Mutating a minibinder against a Haemophilus Sel1 repeat family protein

The target is a Sel1 repeat family protein from Haemophilus.

Target sequence: MNKFKITVTTILLGLSLISVSTYTSAWTAEQSKIAAAMSDRLMQAVNEVEARNYSKAIEYAEPVANTPITEYNQEIVVMAQFFLGYSHLAKKNKKKAILWLQKACKNGHSDSCEMLENNKK

Starting binder sequence: MSELRKRFKERFEKAMEELEEAEAGAGGSSDEDTEAKAARERYLKHMEYLLKLMESLTEEELEKQ

Structure prediction before any mutation:
């Protein structure tokens, strides 16, 4: 009786861990809403880019660009890093522009890599 | 598979296609599915705009060089 109860408890804990693992493998309704909110924020940033309000563009884009990259958000985070690099470049803040373009390049945006090559010392 | 030098556009289009396929497969009638579908559609629309703007600004910067 004692050994059987302990075994059942161990199995239940293992099942809980497995369940948590499996729910992260697909787009959930919550993940879709989070992604949409991130894209809303980055759209605000690029509206400021198009208006040449680069300080505001940086302010709006930074939270998106600083989000830890996952297999589900890499594209939007990389784009935010590019828009930060572009906005700093437009402000003549070359050091920060290089920093953000390096991040975008490392994370898969090859055109940011080309922009770095054309702006290296 | 790690795509260290794979072009961002190719990765982006594949990710958006996968999301579109998941949206089509989740075409249920529940209210939660409707809200999730609307969020995914908004995200896809924004991502397309963001990609096109990024490409345009990149071309302008590369042409200055």
């Amino acid at each position: 009786m004692n050994k059987f109860k302990i075994t059942v408890t161990t199995i239940l804990l293992g099942l809980s861990l497995i369940s948590v693992s499996t729910y992260t493998s697909a787009w959930t309704a919550e993940q879709s809403k989070i992604a949409a909110a991130m894209s809303d924020r980055l759209m605000q940033a690029v509206n400021e880019v198009e208006a040449r309000n680069y300080s505001k563009a940086i302010e709006y884009a930074e939270p998106v660009a600083n989000t830890p990259i996952t297999e589900y958000n890499q594209e939007i985070v990389v784009m935010a890093q590019f828009f930060l690099g572009y906005s700093h470049l437009a402000k003549k803040n070359k050091k920060k522009a290089i920093l953000w373009l390096q991040k975008a390049c490392k994370n898969g945006h090859s055109d940011s890599c080309e922009m770095l090559e054309n702006n290296k010392k | 598979m790690s795509e260290l030098r794979k072009r961002f556009k190719e990765r982006f289009e594949k990710a958006m296609e996968e999301l579109e396929e998941a949206e089509a497969g989740a075409g249920g009638s529940s209210d939660e599915d409707t809200e999730a579908k609307a969020a995914r559609e908004r995200y896809l629309k924004h991502m397309e705009y963001l990609l096109k703007l990024m490409e345009s600004l990149t071309e302008e910067e590369l042409e200055k060089q």

All structures and binding outcomes here are computed predictions, and none has been measured in an experiment.

With the starting binder as the template, what does Leu53Trp/Leu62Asn do?

Prediction: The pair is expected to reduce affinity. On the binder's second helix, Trp53 keeps leucine's contacts with target Val46 and Phe83, adds Val49 and hydrogen bonds to Glu50, while binder Tyr49 loses its own bond to that glutamate. Leu62 rests against target Glu114 and Met115, but the polar Asn62 only grazes Glu114. Either mutation could be responsible.

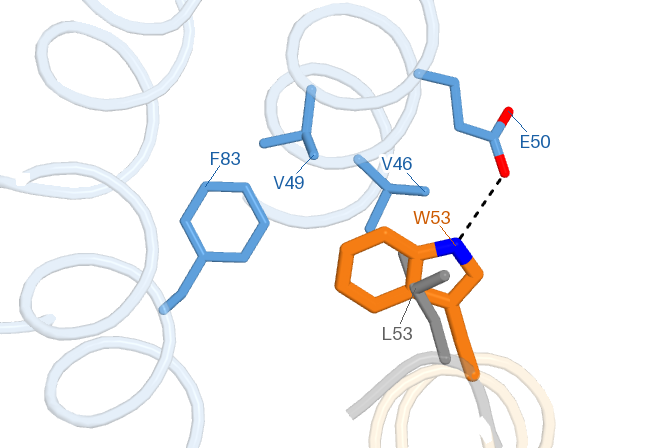
Leu53Trp, with the old side chain in gray, the new one in orange, and target Val46, Val49, Glu50 and Phe83 in blue. Throughout, dashed lines are the polar contacts of just the one model drawn; only those that persist from model to model count as bonds in the text.

How does Leu50Met, midway along the second helix, fare?

Prediction: It is expected to enhance affinity, and this mutant becomes the template. Leu50 sits in a hydrophobic patch formed by target Leu42, Met43, Val46, Met79 and Phe83. Methionine keeps all but Phe83, while binder Arg40 gains contact with target Trp27, and binder Tyr49 with target Val46. The flexible, unbranched side chain may let the helix settle more comfortably.

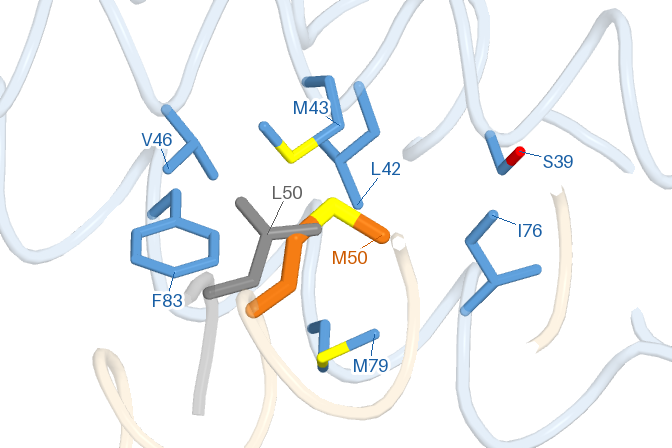
Leu50Met among target Leu42, Met43, Val46, Met79 and Phe83.

What follows from Glu60Tyr, near the end of that helix?

Prediction: Modelled binding is reduced. Glu60 only brushes target Tyr86, and the tyrosine finds no lasting partner. The binder shifts, its Leu4 leaving target Glu75 and Val78 as its Phe8 reaches Val78 and His109. The contacts at position 60 do not explain the loss.

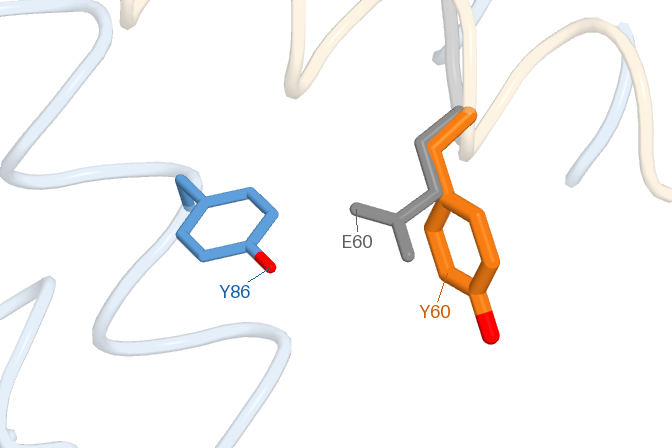
Glu60Tyr beside target Tyr86.

What is the effect of Ala39Glu/Met50Lys, both in the second helix?

Prediction: The calculation strongly disfavors this mutant and cannot place it reliably on the target. In the template, Ala39 touches target Ser32 and Met50 fills the hydrophobic patch. Burying a charged lysine there is a likely cause, although the larger, charged Glu39 may contribute.

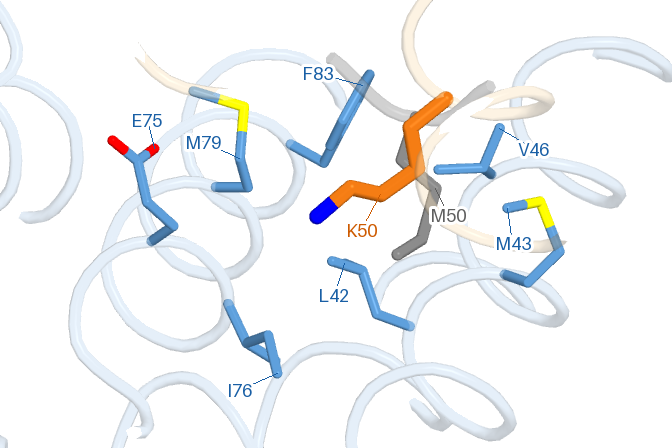
Met50Lys with target Leu42, Met43, Val46 and Met79.

How does the template respond to Met47Val/Thr58Trp?

Prediction: A large drop in affinity is expected. Val47 retains methionine's partners, target Glu75, Ile76 and Met79. Farther along the second helix, Thr58 touches target Phe82 and hydrogen bonds to Asp111; tryptophan loses both interactions and lies against Asp111, Glu114 and Met115. The binder moves, perhaps to accommodate the bulky ring, but the two mutations are not tested separately.

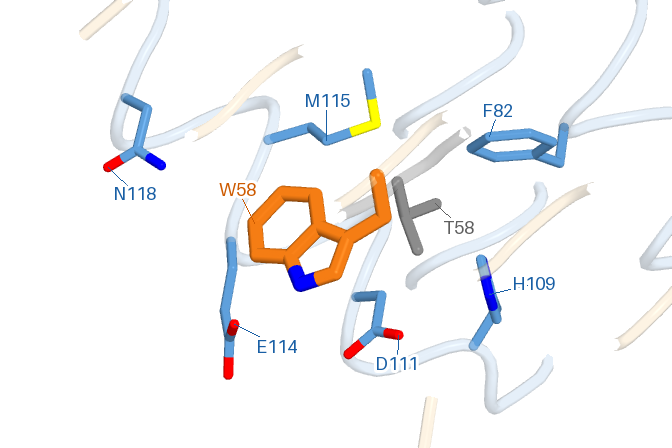
Thr58Trp with target Phe82, Asp111, Glu114 and Met115.

What does Met54Ala do on its own?

Prediction: It is expected to hurt binding. Met54 reaches from the second helix to target Met79, Phe82 and His109, whereas alanine reaches only Phe82. The binder repositions, and its Thr58 loses the hydrogen bond to target Asp111. A methyl group is probably too small to fill this largely nonpolar site.

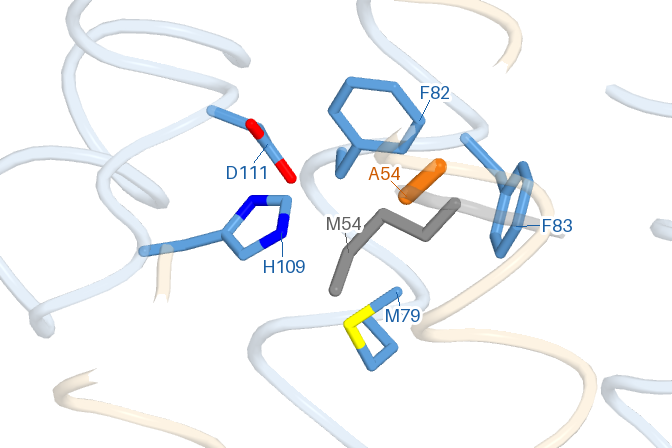
Met54Ala facing target Met79, Phe82, Phe83 and His109.

What about Arg42Phe/Met54Ile?

Prediction: The calculation disfavors the pair. Phe42 trades arginine's salt bridge with target Asp40 for simple contact with Ala36 and Asp40. Ile54 keeps methionine's partners and adds target Phe83 and Asp111 as the binder shifts, so touching more residues is no guarantee of improvement. The lost charge pair or the fit of a branched side chain could account for the result.

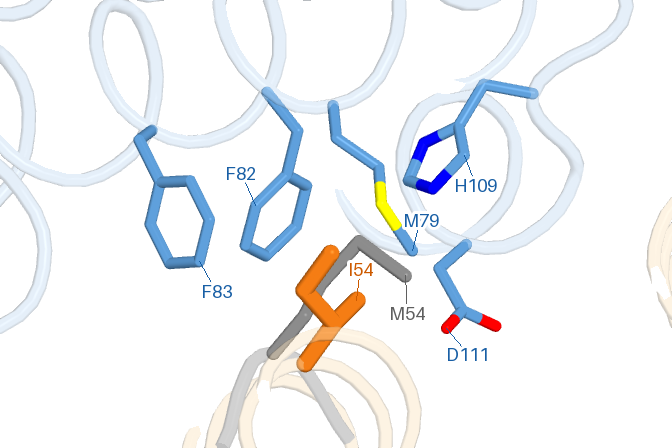
Met54Ile with target Met79, Phe82, Phe83, His109 and Asp111.

How does Met50Leu/Glu61Phe compare with the template?

Prediction: Computed binding is reduced. Leu50 regains target Phe83 but undoes the earlier favorable mutation. Near the binder's C-terminus, Phe61 keeps target Met115 and exchanges Tyr86 for Leu89, while the first helix loses contacts with target Glu75. The return to leucine plausibly explains part of the decline, leaving phenylalanine's share uncertain.

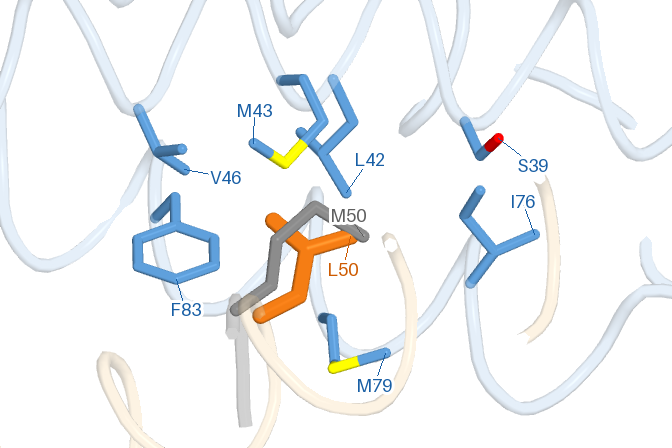
Met50Leu among target Leu42, Met43, Val46, Met79 and Phe83.

What happens with Leu62Arg, at the end of the second helix?

Prediction: This mutation is expected to reduce affinity. In the template, Leu62 lies against target Asp111, Glu114 and Met115. Arginine forms salt bridges with both acids but gives up Met115, and the binder shifts. Salt bridges near solvent often yield little net energy, and these may not repay the lost nonpolar contact.

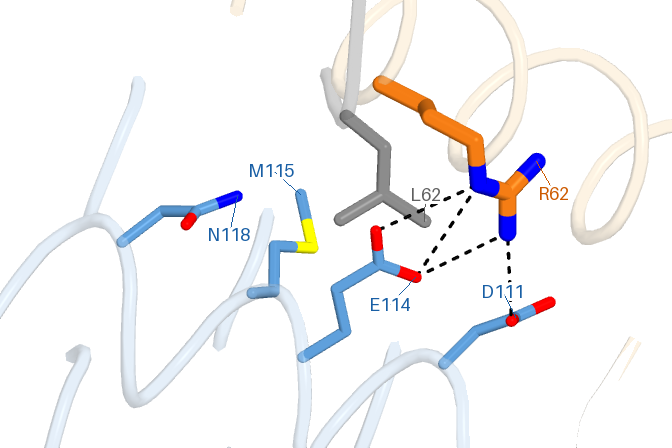
Leu62Arg near target Asp111, Glu114, Met115 and Asn118.

What does Ala15Lys, in the first helix, do?

Prediction: It is expected to hurt binding severely. Ala15 sits against target Trp27. Lysine leaves that ring, hydrogen bonds to the backbone of target Glu71 and forms a salt bridge with Glu75. The binder moves, and its Arg11 loses its own bond to the Glu71 backbone. The long, charged side chain seems to disrupt an arrangement that alanine permits.

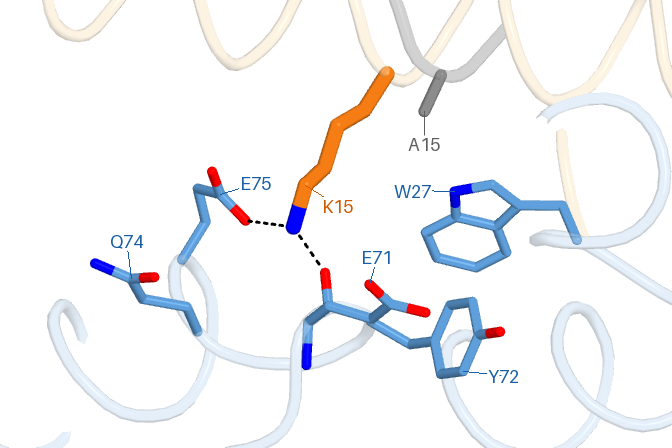
Ala15Lys with target Trp27, Glu71 and Glu75, the old binder overlaid on the new pose.

How does Glu61Tyr fare alone?

Prediction: It is disfavored by the calculation. Glu61 contacts target Tyr86 and Met115; tyrosine, like phenylalanine before it, contacts Leu89 and Met115. As the binder shifts, its Thr58 loses both target Phe82 and the hydrogen bond to Asp111. An aromatic ring here may pull this end of the helix out of position.

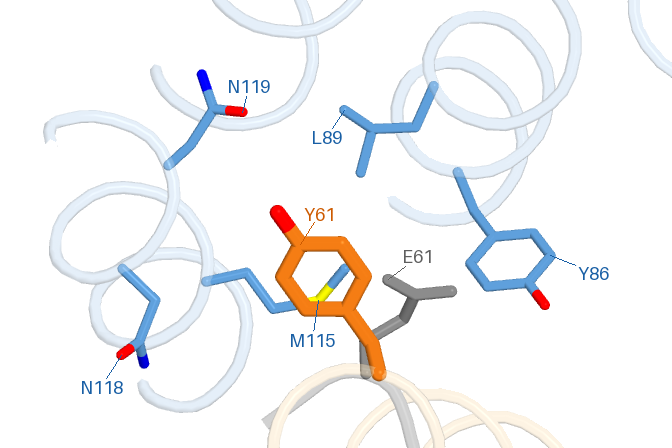
Glu61Tyr with target Tyr86, Leu89 and Met115.

Does Glu18Asp, in the first helix, make a difference?

Prediction: Lower affinity is expected. Neither residue has a persistent target contact, yet binder Arg40 loses target Trp27, and binder Thr58 loses target Met115 and its bond to Asp111. Aspartate supports helices less well than glutamate, so the effect may be indirect.

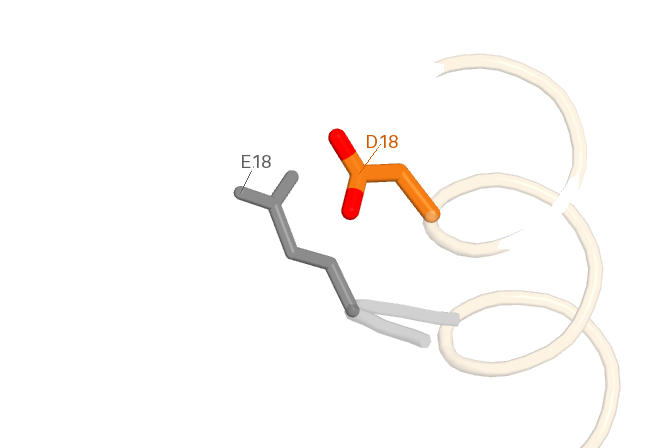
Glu18Asp, with the old binder overlaid on the new pose and no target residue near enough to draw.

What results from Phe8Leu/Glu23Ala, both in the first helix?

Prediction: Modelled binding is greatly reduced. Leu8 touches target Glu75 as phenylalanine does, and position 23 has no stable partner either way. However, the binder shifts, its Leu4 losing target Glu75 and Val78 and its Thr58 losing target Phe82. The larger ring may help seat the first helix, though Glu23Ala could share the blame.

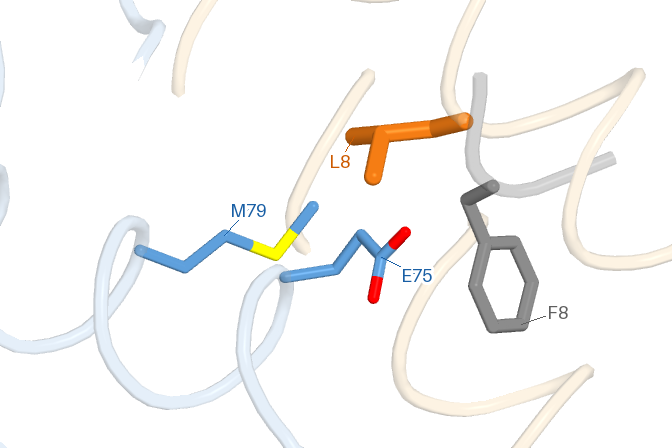
Phe8Leu beside target Glu75 and Met79.

What is the outcome of Glu3Ile/Phe12Tyr?

Prediction: These first-helix mutations are expected to hurt. Glu3 merely grazes target Ser110, and isoleucine makes no lasting contact. Phe12 rests on target Trp27, whereas Tyr12 leaves it and only skims Glu75. Binder Arg40 also loses that tryptophan. Poorer packing around its ring is a reasonable explanation, but the added hydroxyl is not tested alone.

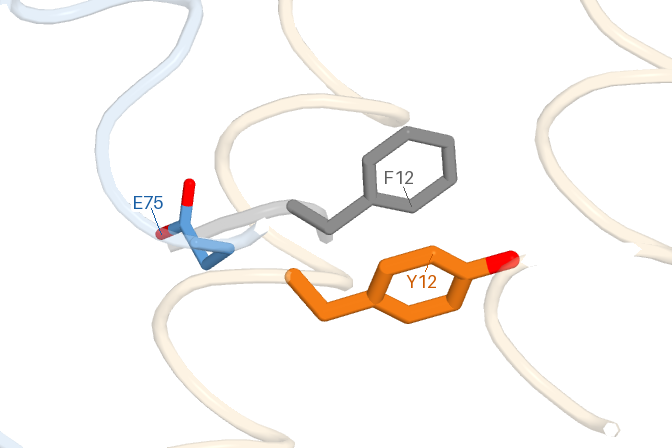
Phe12Tyr near target Glu75, with the old binder superimposed on the new pose.

How does His46Glu/Met50Leu perform?

Prediction: The pair is expected to reduce affinity sharply. On the second helix, His46 hydrogen bonds to target Ser39 and lies against Asp40 and Met43. Glutamate keeps these contacts and adds a bond to the Asp40 backbone, but brings its negative charge close to that aspartate. Leu50 again reaches target Phe83, and the binder shifts. Charge repulsion probably compounds the cost of giving up Met50.

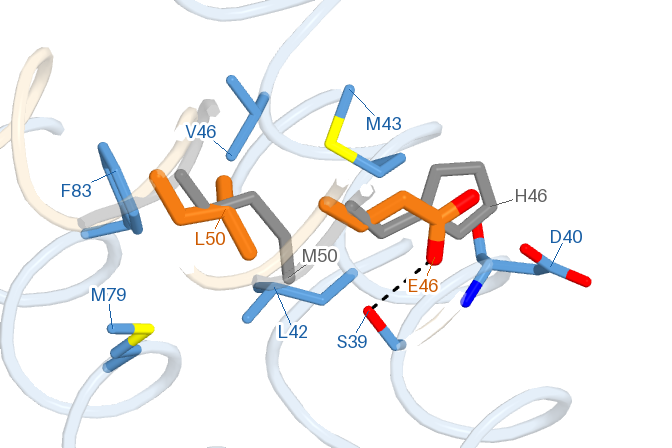
His46Glu/Met50Leu with target Ser39, Asp40, Met43, Met79 and Phe83.

And Glu23Ala/His46Gln?

Prediction: The calculation disfavors this mutant. Position 23 remains without a partner. Gln46 keeps the hydrogen bond to target Ser39 and the contact with Met43, and hydrogen bonds to Asp40 where histidine lies against it. The binder moves, breaking the bond between its Arg11 and target Glu71. Histidine's ring may fit better, although an effect of Ala23 cannot be excluded.

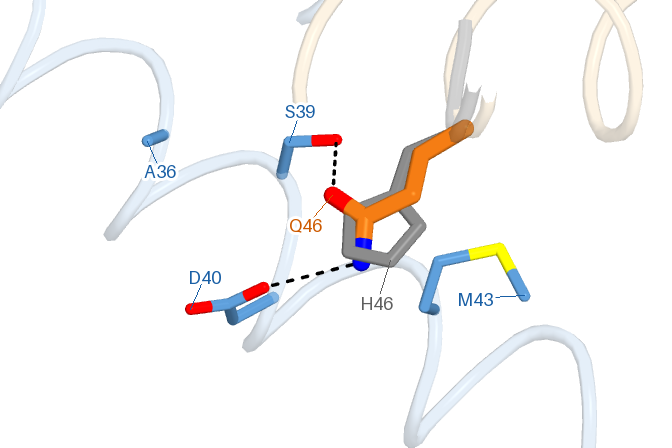
His46Gln with target Ala36, Ser39, Asp40 and Met43.

What does Glu23Asp/Gly25Met do at the end of the first helix?

Prediction: Computed binding is reduced. Neither position engages the target steadily before or after mutation. The binder nevertheless shifts, its Arg5 gaining a salt bridge with target Asp111 while its Leu4 leaves target Glu75 and Val78. No direct contact of the mutated residues explains this.

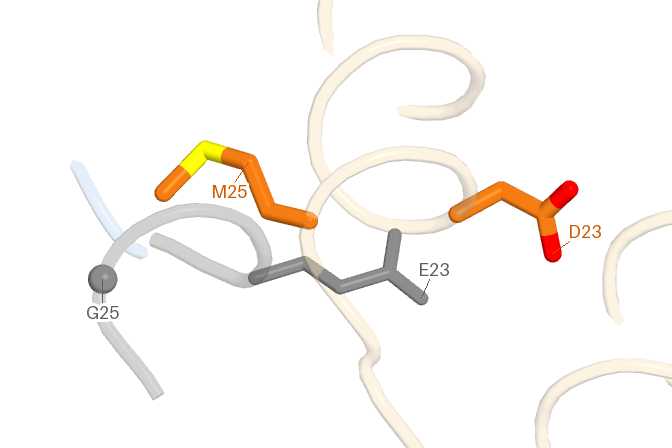
Glu23Asp/Gly25Met, with the old binder overlaid on the new pose and no target residue within drawing range.

What does Lys9Arg/Gly25Arg do in the same helix?

Prediction: The pair is expected to help binding, and this mutant becomes the template. Neither position holds a persistent target contact in either form, so the contacts leave the gain unexplained. Replacing glycine might stabilize the helix, or the added positive charge might matter, but the preceding mutant also replaces Gly25 without benefit. Neither arginine can be credited alone.

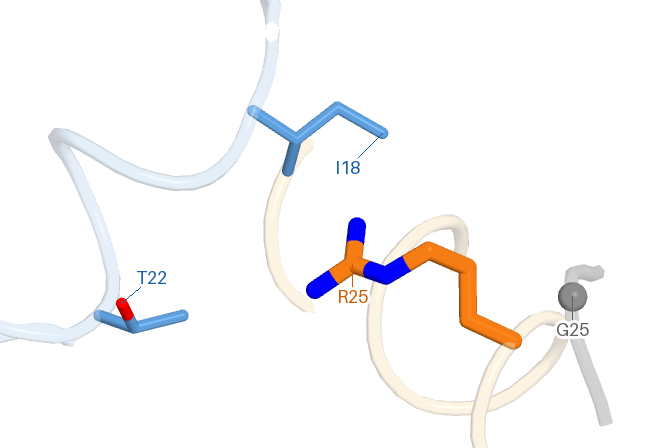
Gly25Arg with target Ile18 and Thr22.

On this template, what is the effect of Ala39Ile/Glu61Tyr?

Prediction: It is strongly disfavored by the calculation. Ile39 adds target Lys33 to alanine's contact with Ser32. Tyr61 again exchanges target Tyr86 for Leu89, and now hydrogen bonds to Asn119. The binder shifts, its Leu4 and Phe8 losing target Glu75 and its Arg11 losing the bond to target Glu71. Glu61Tyr is unfavorable alone on the earlier template, and extra bulk at position 39 may add to the cost.

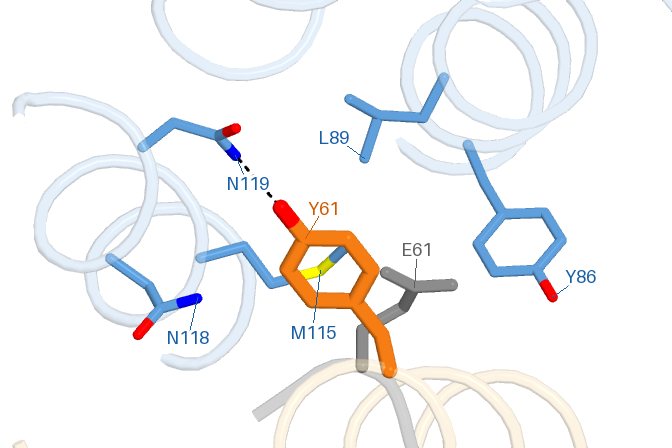
Glu61Tyr with target Tyr86, Leu89, Met115 and Asn119.

The best design overall carries Lys9Arg/Gly25Arg/Leu50Met. Its predicted binding is improved over the start, and its interface is modelled with confidence.

Final binder sequence: MSELRKRFRERFEKAMEELEEAEARAGGSSDEDTEAKAARERYLKHMEYMLKLMESLTEEELEKQ

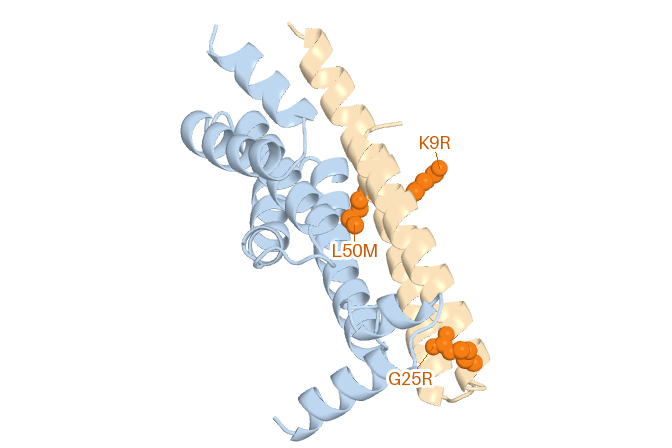
The whole final complex, with the target in pale blue, the binder in pale orange and the side chains that differ from the start as orange spheres.

Against this target, the predictions favor a binder whose second helix lays Met47, Met50, Met54 and Leu57 along the nonpolar surface around target Met43, Met79, Phe82 and Phe83. Methionine is preferred to leucine at binder position 50 and to alanine at 54. Polar contacts flank this core: binder Arg42 pairs with target Asp40, binder His46 bonds to target Ser39, and binder Thr58 bonds to target Asp111. Binder Glu61 and the nonpolar Leu62 cover target Met115. On the first helix, the favored design keeps aromatic Phe12 and small Ala15 against target Trp27, with Phe8 and Arg11 at target Glu75.

The predictions argue against lysine at binder position 15, arginine at 62 and tyrosine at 60 or 61. Less certainly, because the evidence comes from paired mutations, they discourage a charge at 50, an acid at 46, bulk at 39 or 58, and replacing either first-helix phenylalanine. Positions outside the interface can tip the result either way, and a new contact is generally not favored when it comes with a shift that breaks existing ones.